# Mutating a two-helix minibinder against a Rhodococcus DUF3263 protein

The surface covered by this minibinder was a largely helical face of a DUF3263 domain-containing protein from Rhodococcus, together with an adjoining loop. It mixed hydrophobic patches with charged side chains, and the 68-residue binder laid two helices across it.

Target sequence: MAQHNKGPRGHIATRAPLKQHKVYEDRAAELGIPAGDYSVLILAITHGLDIPDYISDKLHPDQLRLLEVEAAGSLRRIEQLAVGA

Starting binder: MSLKEMLKLHKKNRKDILDFLKDMLDEAKEEGEEGKEEAKFVEEWIKDYEERSNRIQKKIEELIEEES

Backbone model:
Amino acid sequence: MAQHNKGPRGHIATRAPLKQHKVYEDRAAELGIPAGDYSVLILAITHGLDIPDYISDKLHPDQLRLLEVEAAGSLRRIEQLAVGA
Amino acid sequence: MSLKEMLKLHKKNRKDILDFLKDMLDEAKEEGEEGKEEAKFVEEWIKDYEERSNRIQKKIEELIEEES
């Protein structure tokens, strides 16, 4: 038996759910990015990681700013967005 | 983007992200014993994101009230 039995290192969910592929393609298209990039974006936002440049360069500026705040969880940044809006 | 537009976009993002994570959870559970550790991880992931995204939503709502 292959010994990839450690959950976090071998079982961390790093891929798009397969059963709803069409939905995620549509959501990615709304953002203007490929579905694979959408999965990476979700991982970054929900884990508080920086959005990779190759993804952030494709996003609408207003969406990117909000998504970065959502990733960082920074309430101060939300106030800055309100001023900039 | 106005605060009201920001709130609408945040609510949409939150719903879409939670739907995505829930589908990941469902797929992990369908793998039986092989997916049990991943399912537990995804459950904790969902809880953490719900808590954080709720704080963000509440702050936006507070800012909207301050403007009215």

All structures and binding effects were computed, not measured. Each variant was built on and compared with the reference, meaning the best design up to that point.

## 1. F20M/L63V

In the binder's first helix, F20 nestled among target A16, P17, Y24, Y38, S39 and I42. In the second, L63 lay against target I78 and E79. Following F20M/L63V, the binder was predicted to bind less tightly, and the starting design remained the reference.

The pose shifted: M20 met target V23, Y24, Y38 and I42, V63 met A82, and hydrogen bonds to target Y24 and L18 disappeared. Losing the ring may have loosened the hold on the loop, but neither mutation was tested alone.

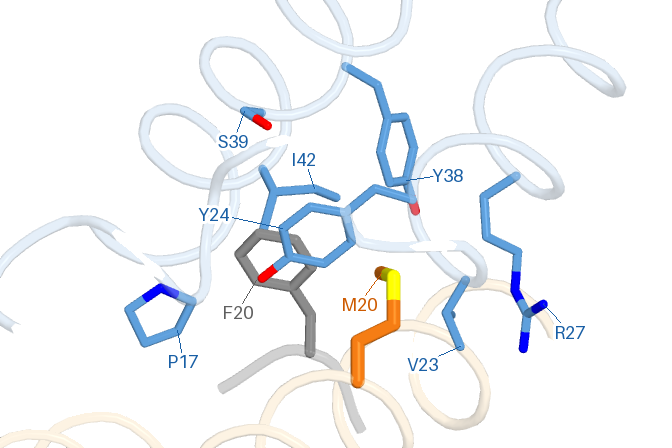
F20M near target P17, Y24, Y38 and I42, with the old side chain gray, the new one orange and target residues blue. These views use one predicted model apiece and draw its polar contacts as dashes; the text follows the consensus of the predictions, so the two can differ.

## 2. E38M

Binder E38, in the second helix, only grazed target H11 and A13. For predicted binding, E38M was very harmful, and it was dropped. The variant could not be placed reliably on the target, a result that such marginal contacts did not explain.

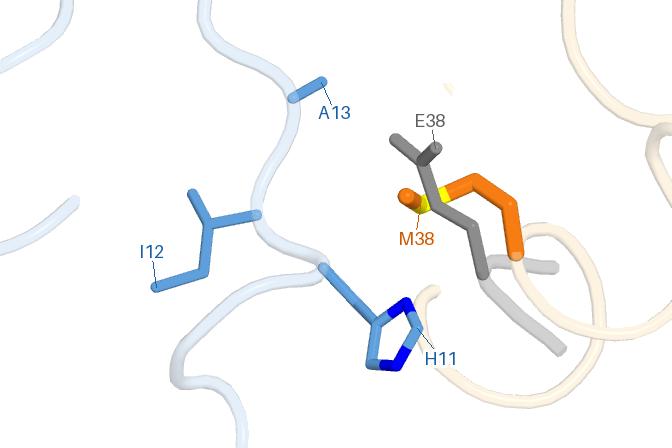
E38M beside target H11, I12 and A13.

## 3. D23E

Binder D23, in the first helix, rested against target P17 and Y24 and hydrogen-bonded to the tyrosine. Introduced into the reference, D23E produced a large loss in computed binding and was discarded. No dependable pose emerged. Because glutamate keeps the charge, its extra length was the likely problem.

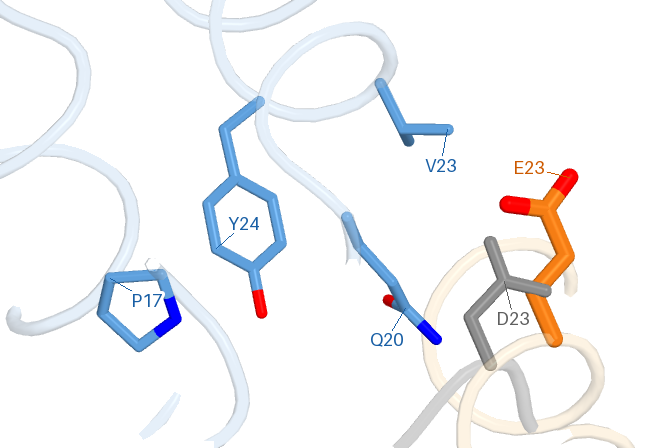
D23E with target P17, Q20, V23 and Y24.

## 4. L9V

Early in the first helix, binder L9 contacted target Q63 and L66. With L9V, the binder was expected to bind far less tightly, so leucine stayed. The variant's position was uncertain. Valine has a shorter reach and favors helices less than leucine, and either property could have mattered.

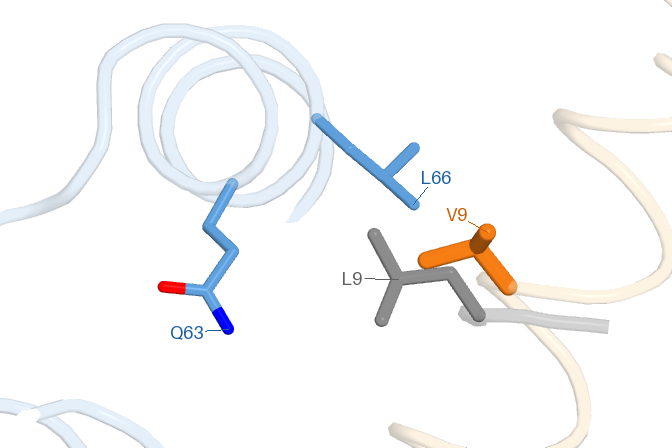
L9V next to target Q63 and L66.

## 5. R52E

From the second helix, binder R52 hydrogen-bonded to the backbone of target I45, T46, E70 and A71 and leaned on T46 and G73. R52E was severely detrimental to modelled binding and was rejected. It yielded no trustworthy pose. Arginine can donate hydrogen bonds to backbone carbonyls while glutamate cannot, so the mutation probably removed an anchor.

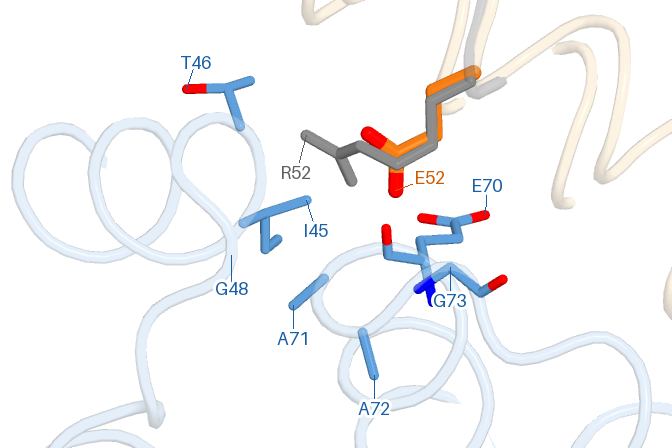
R52E overlaid on the reference pose, near target I45, T46, E70, A71 and G73.

## 6. I17S/D23V

In the binder's first helix, I17 touched target I42 and I45, while D23 contacted P17 and hydrogen-bonded to Y24. Together, the mutations produced a steep fall in predicted binding, and neither was kept.

The complex could not be modelled with confidence. Serine would give up hydrophobic contact and valine a hydrogen bond, but their effects could not be separated.

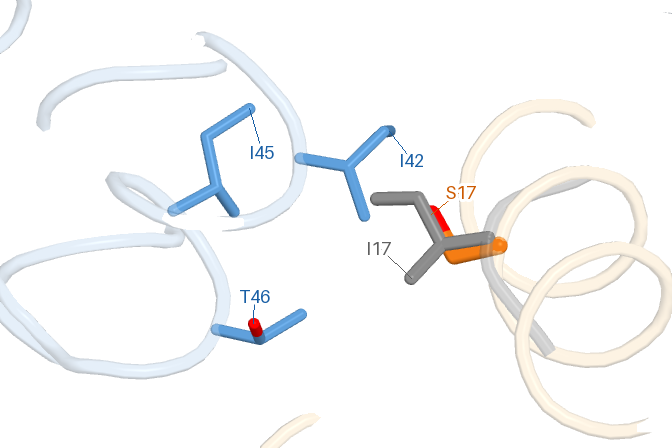
I17S overlaid on the reference pose, with target I42, I45 and T46.

## 7. K12E

Binder K12, in the first helix, formed a salt bridge with target E30. Following K12E, the binder was predicted to hold the target much more weakly, and the reference stood. No reliable pose was found. Reversing the charge plausibly turned an attraction into a repulsion.

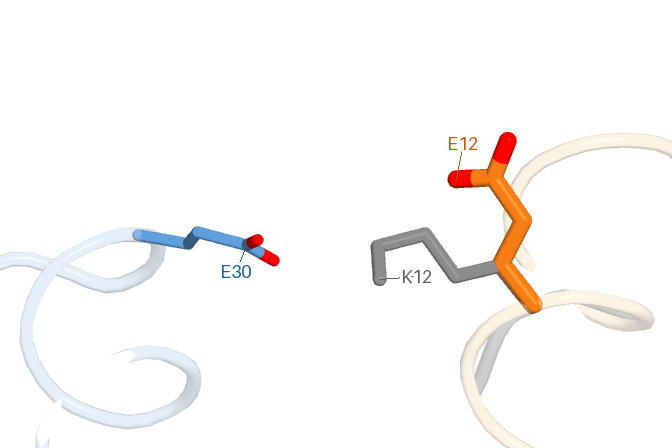
K12E overlaid on the reference pose, beside target E30.

## 8. I17F

This variant put an aromatic ring where binder I17 met target I42 and I45. For computed binding, I17F was highly damaging, so isoleucine remained. The binding mode was left unresolved. Hydrophobicity alone seemed insufficient here, perhaps because the patch had no room for a bulky ring.

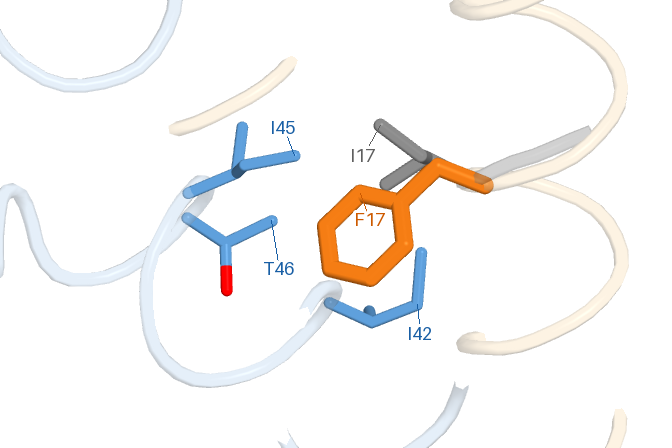
I17F overlaid on the reference pose, among target I42, I45 and T46.

## 9. D16N

Binder D16, in the first helix, lay against target R27, making a salt bridge and a backbone hydrogen bond, but also sat near the negative charge of target E30. Introduced into the reference, D16N produced a gain in predicted binding, and this variant became the new reference.

N16 still touched and hydrogen-bonded to target R27. Binder N13 gained a hydrogen bond to target Q63, while binder D19 gained contact with R27 and a backbone hydrogen bond with Y24. Relief from repulsion may have outweighed the lost salt bridge.

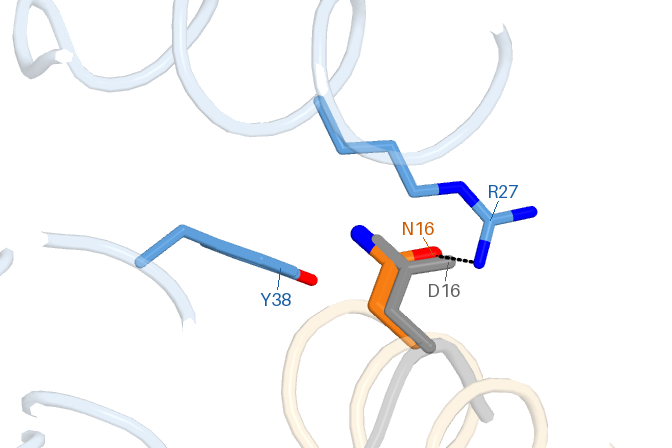
D16N with target R27 and Y38.

## 10. M24R/E27G

Late in the first helix, binder M24 contacted target R15 and P17. Binder E27 touched P17 and L18 and hydrogen-bonded to the backbone of L18 and K19. After M24R/E27G, the binder was expected to bind far less tightly, and both mutations were discarded.

No convincing pose remained. Arginine might repel target R15, while glycine removes a side chain and tends to destabilize helices. Either could have been responsible.

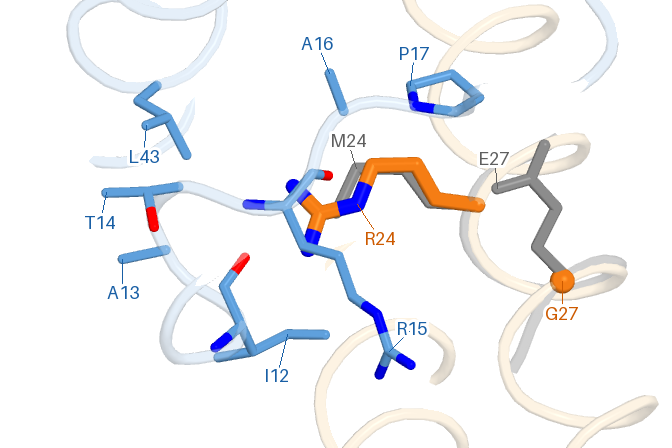
M24R/E27G overlaid on the reference pose, near target T14, R15, A16 and P17.

## 11. D23N/R55L

Binder D23 now touched target P17, Q20 and Y24, still hydrogen-bonding to Y24. In the second helix, binder R55 merely brushed target L75. For modelled binding, D23N/R55L was beneficial, and both mutations joined D16N in the reference.

N23 kept the hydrogen bond and the P17 and Q20 contacts, while L55 made only light contact with L75. Binder L21 reached target T46, although binder D19 and F20 lost backbone hydrogen bonds with Y24, and D19 its packing against R27. Asparagine preserves aspartate's length, and leucine suits a hydrophobic neighbor, but the gain could not be assigned to either.

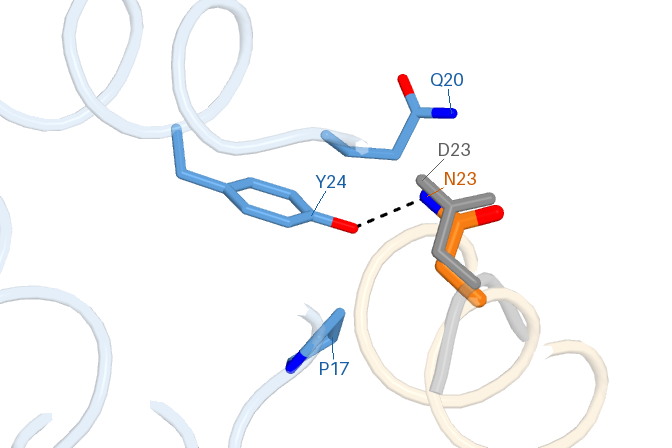
D23N beside target P17, Q20 and Y24.

## 12. N16G/R52L

Binder N16 rested on target R27, and binder R52 hydrogen-bonded to the backbone of target I45, T46 and E70. N16G/R52L caused a large drop in computed binding and was not retained.

The variant had no well-defined pose. Leucine's side chain, like glutamate's, cannot replace arginine's hydrogen bonds, though glycine may also have weakened the first helix.

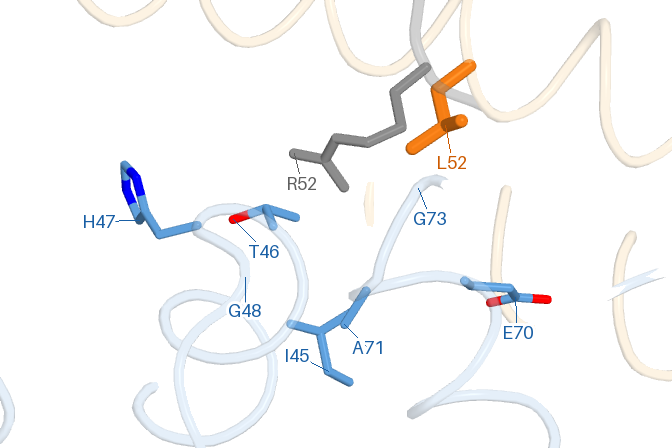
R52L among target I45, T46, E70, A71 and G73.

## 13. E38M

E38M was made again in the updated reference, where binder E38 had no persistent target contact. Following this mutation, the binder was predicted to bind less tightly, so glutamate stayed.

M38 settled against target H11 and I12. Target T46 gained a hydrogen bond from binder W45 but lost contact with binder L21. These changes gave no clear reason for the decline, showing that added contact need not improve a prediction.

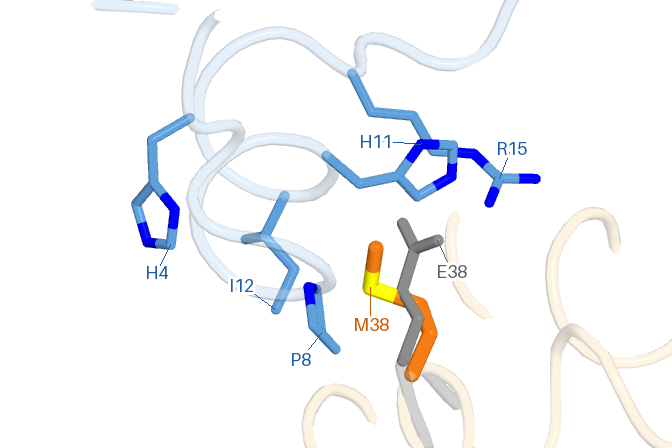
E38M with target H4, P8, H11, I12 and R15.

## 14. L21I/L63D

Binder L21, in the first helix, touched target T46, while binder L63 covered target I78 and E79. The pair of mutations was very harmful to predicted binding and was dropped.

I21 still met T46, but D63 contacted target A82 instead. Binder L3 lost A82 and binder N13 lost target E70, despite new contacts from binder F41, W45 and I56. Aspartate probably fitted poorly beside hydrophobic I78 and acidic E79, although L21I may have contributed.

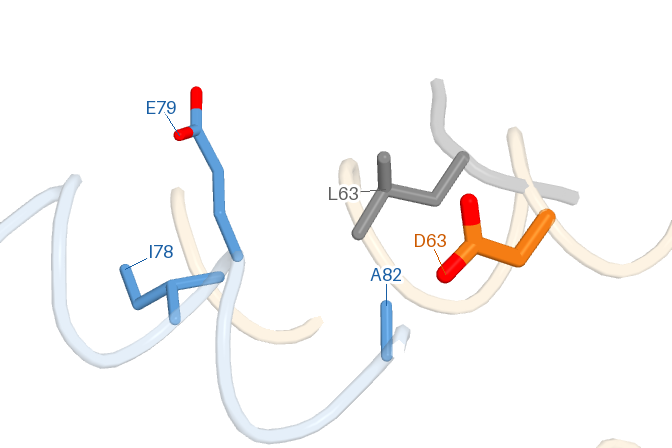
L63D near target I78, E79 and A82.

## 15. E31K

At the end of the first helix, binder E31 had no stable contact in the reference, though it had formed a salt bridge with target R15 in the starting design. E31K produced a large loss in modelled binding and was rejected.

K31 found no lasting partner either. Target T46 again gained the hydrogen bond from binder W45 and lost binder L21. Longer-range repulsion from R15 was possible, but direct contacts did not explain the size of the loss.

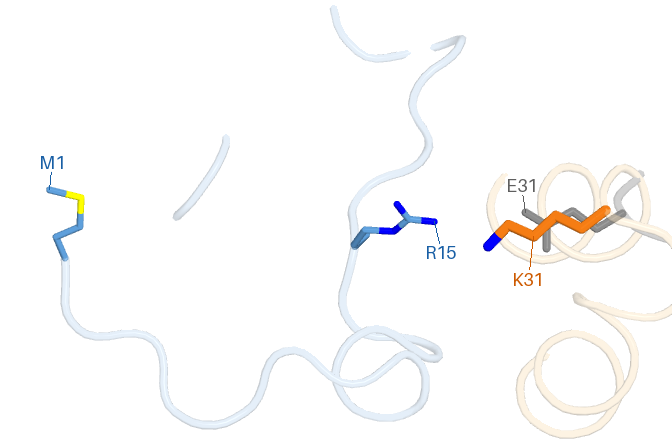
E31K with target M1 and R15.

## 16. Y49F

Binder Y49, in the second helix, only skimmed target I45. Following Y49F, the binder was predicted to bind more tightly, and the mutation entered the reference.

F49 touched I45 just as lightly, while binder I56 gained contact with target V69. Removing the hydroxyl may have let the helix settle better against a hydrophobic surface, though the evidence was indirect.

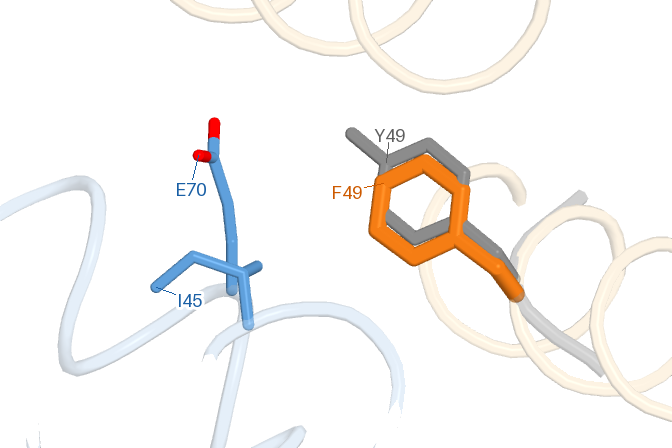
Y49F beside target I45 and E70.

## 17. M6L/F41D

Binder M6, in the first helix, contacted target L66 and L81, while binder F41, in the second, had no consistent partner. For computed binding, M6L/F41D was essentially inconsequential, and the reference was unchanged.

L6 preserved both contacts, and D41 remained unengaged. Binder N13 gained target L67, while binder F20 lost A16 and P17, and N23 lost Q20. Both mutations may have been tolerated, or their effects may have cancelled.

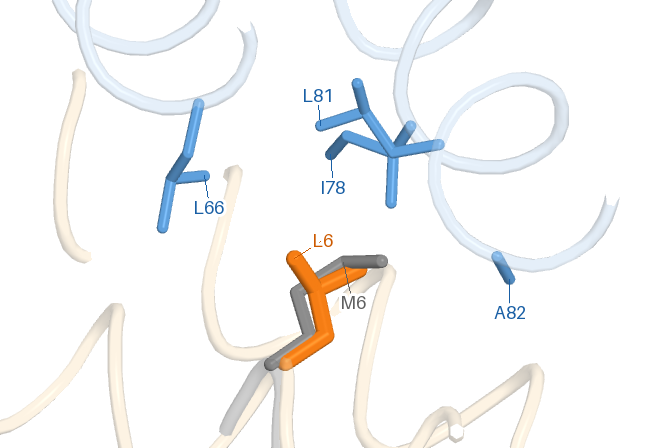
M6L among target L66, I78, L81 and A82.

## The resulting design

The best design carried D16N/D23N/Y49F/R55L. It had a confidently modelled interface and was predicted to bind far better than the starting binder.

Final sequence: MSLKEMLKLHKKNRKNILDFLKNMLDEAKEEGEEGKEEAKFVEEWIKDFEERSNLIQKKIEELIEEES

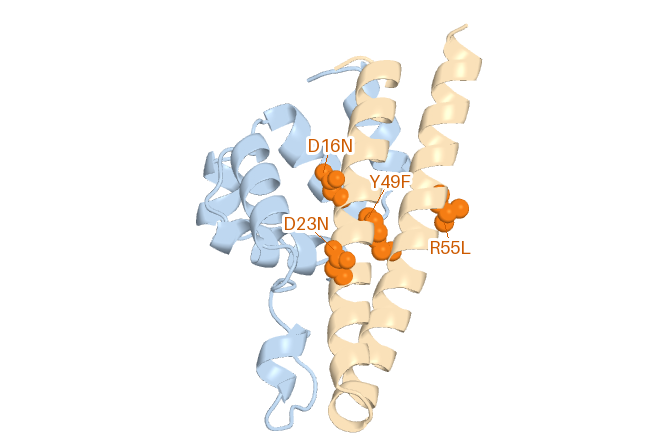
The whole final complex, with the target pale blue, the binder pale orange and side chains that differ from the start as orange spheres.

## What this target wants from a binder

The predictions favored hydrophobic side chains of a particular shape: leucine at binder position 9 against target Q63 and L66, and isoleucine at 17 against I42 and I45. Paired mutations also supported, less directly, phenylalanine at 20 among target P17, Y24 and Y38, leucine at 63 beside I78, and binder M24 and E27 along the loop.

Among polar positions, they favored arginine at 52 for the target backbone, lysine at 12 opposite target E30, and neutral asparagine at 16 near target R27 and E30. Position 23 appeared to need a short hydrogen-bonding side chain for target Y24, with asparagine tested only alongside leucine at 55. At the margin, phenylalanine was preferred to tyrosine at 49.

The predictions argued against reversing the charge at binder positions 12, 31 or 52, shortening 9, and enlarging 17 or 23. They also favored keeping glutamate at 31 and 38, even though neither held a steady contact in the final complex.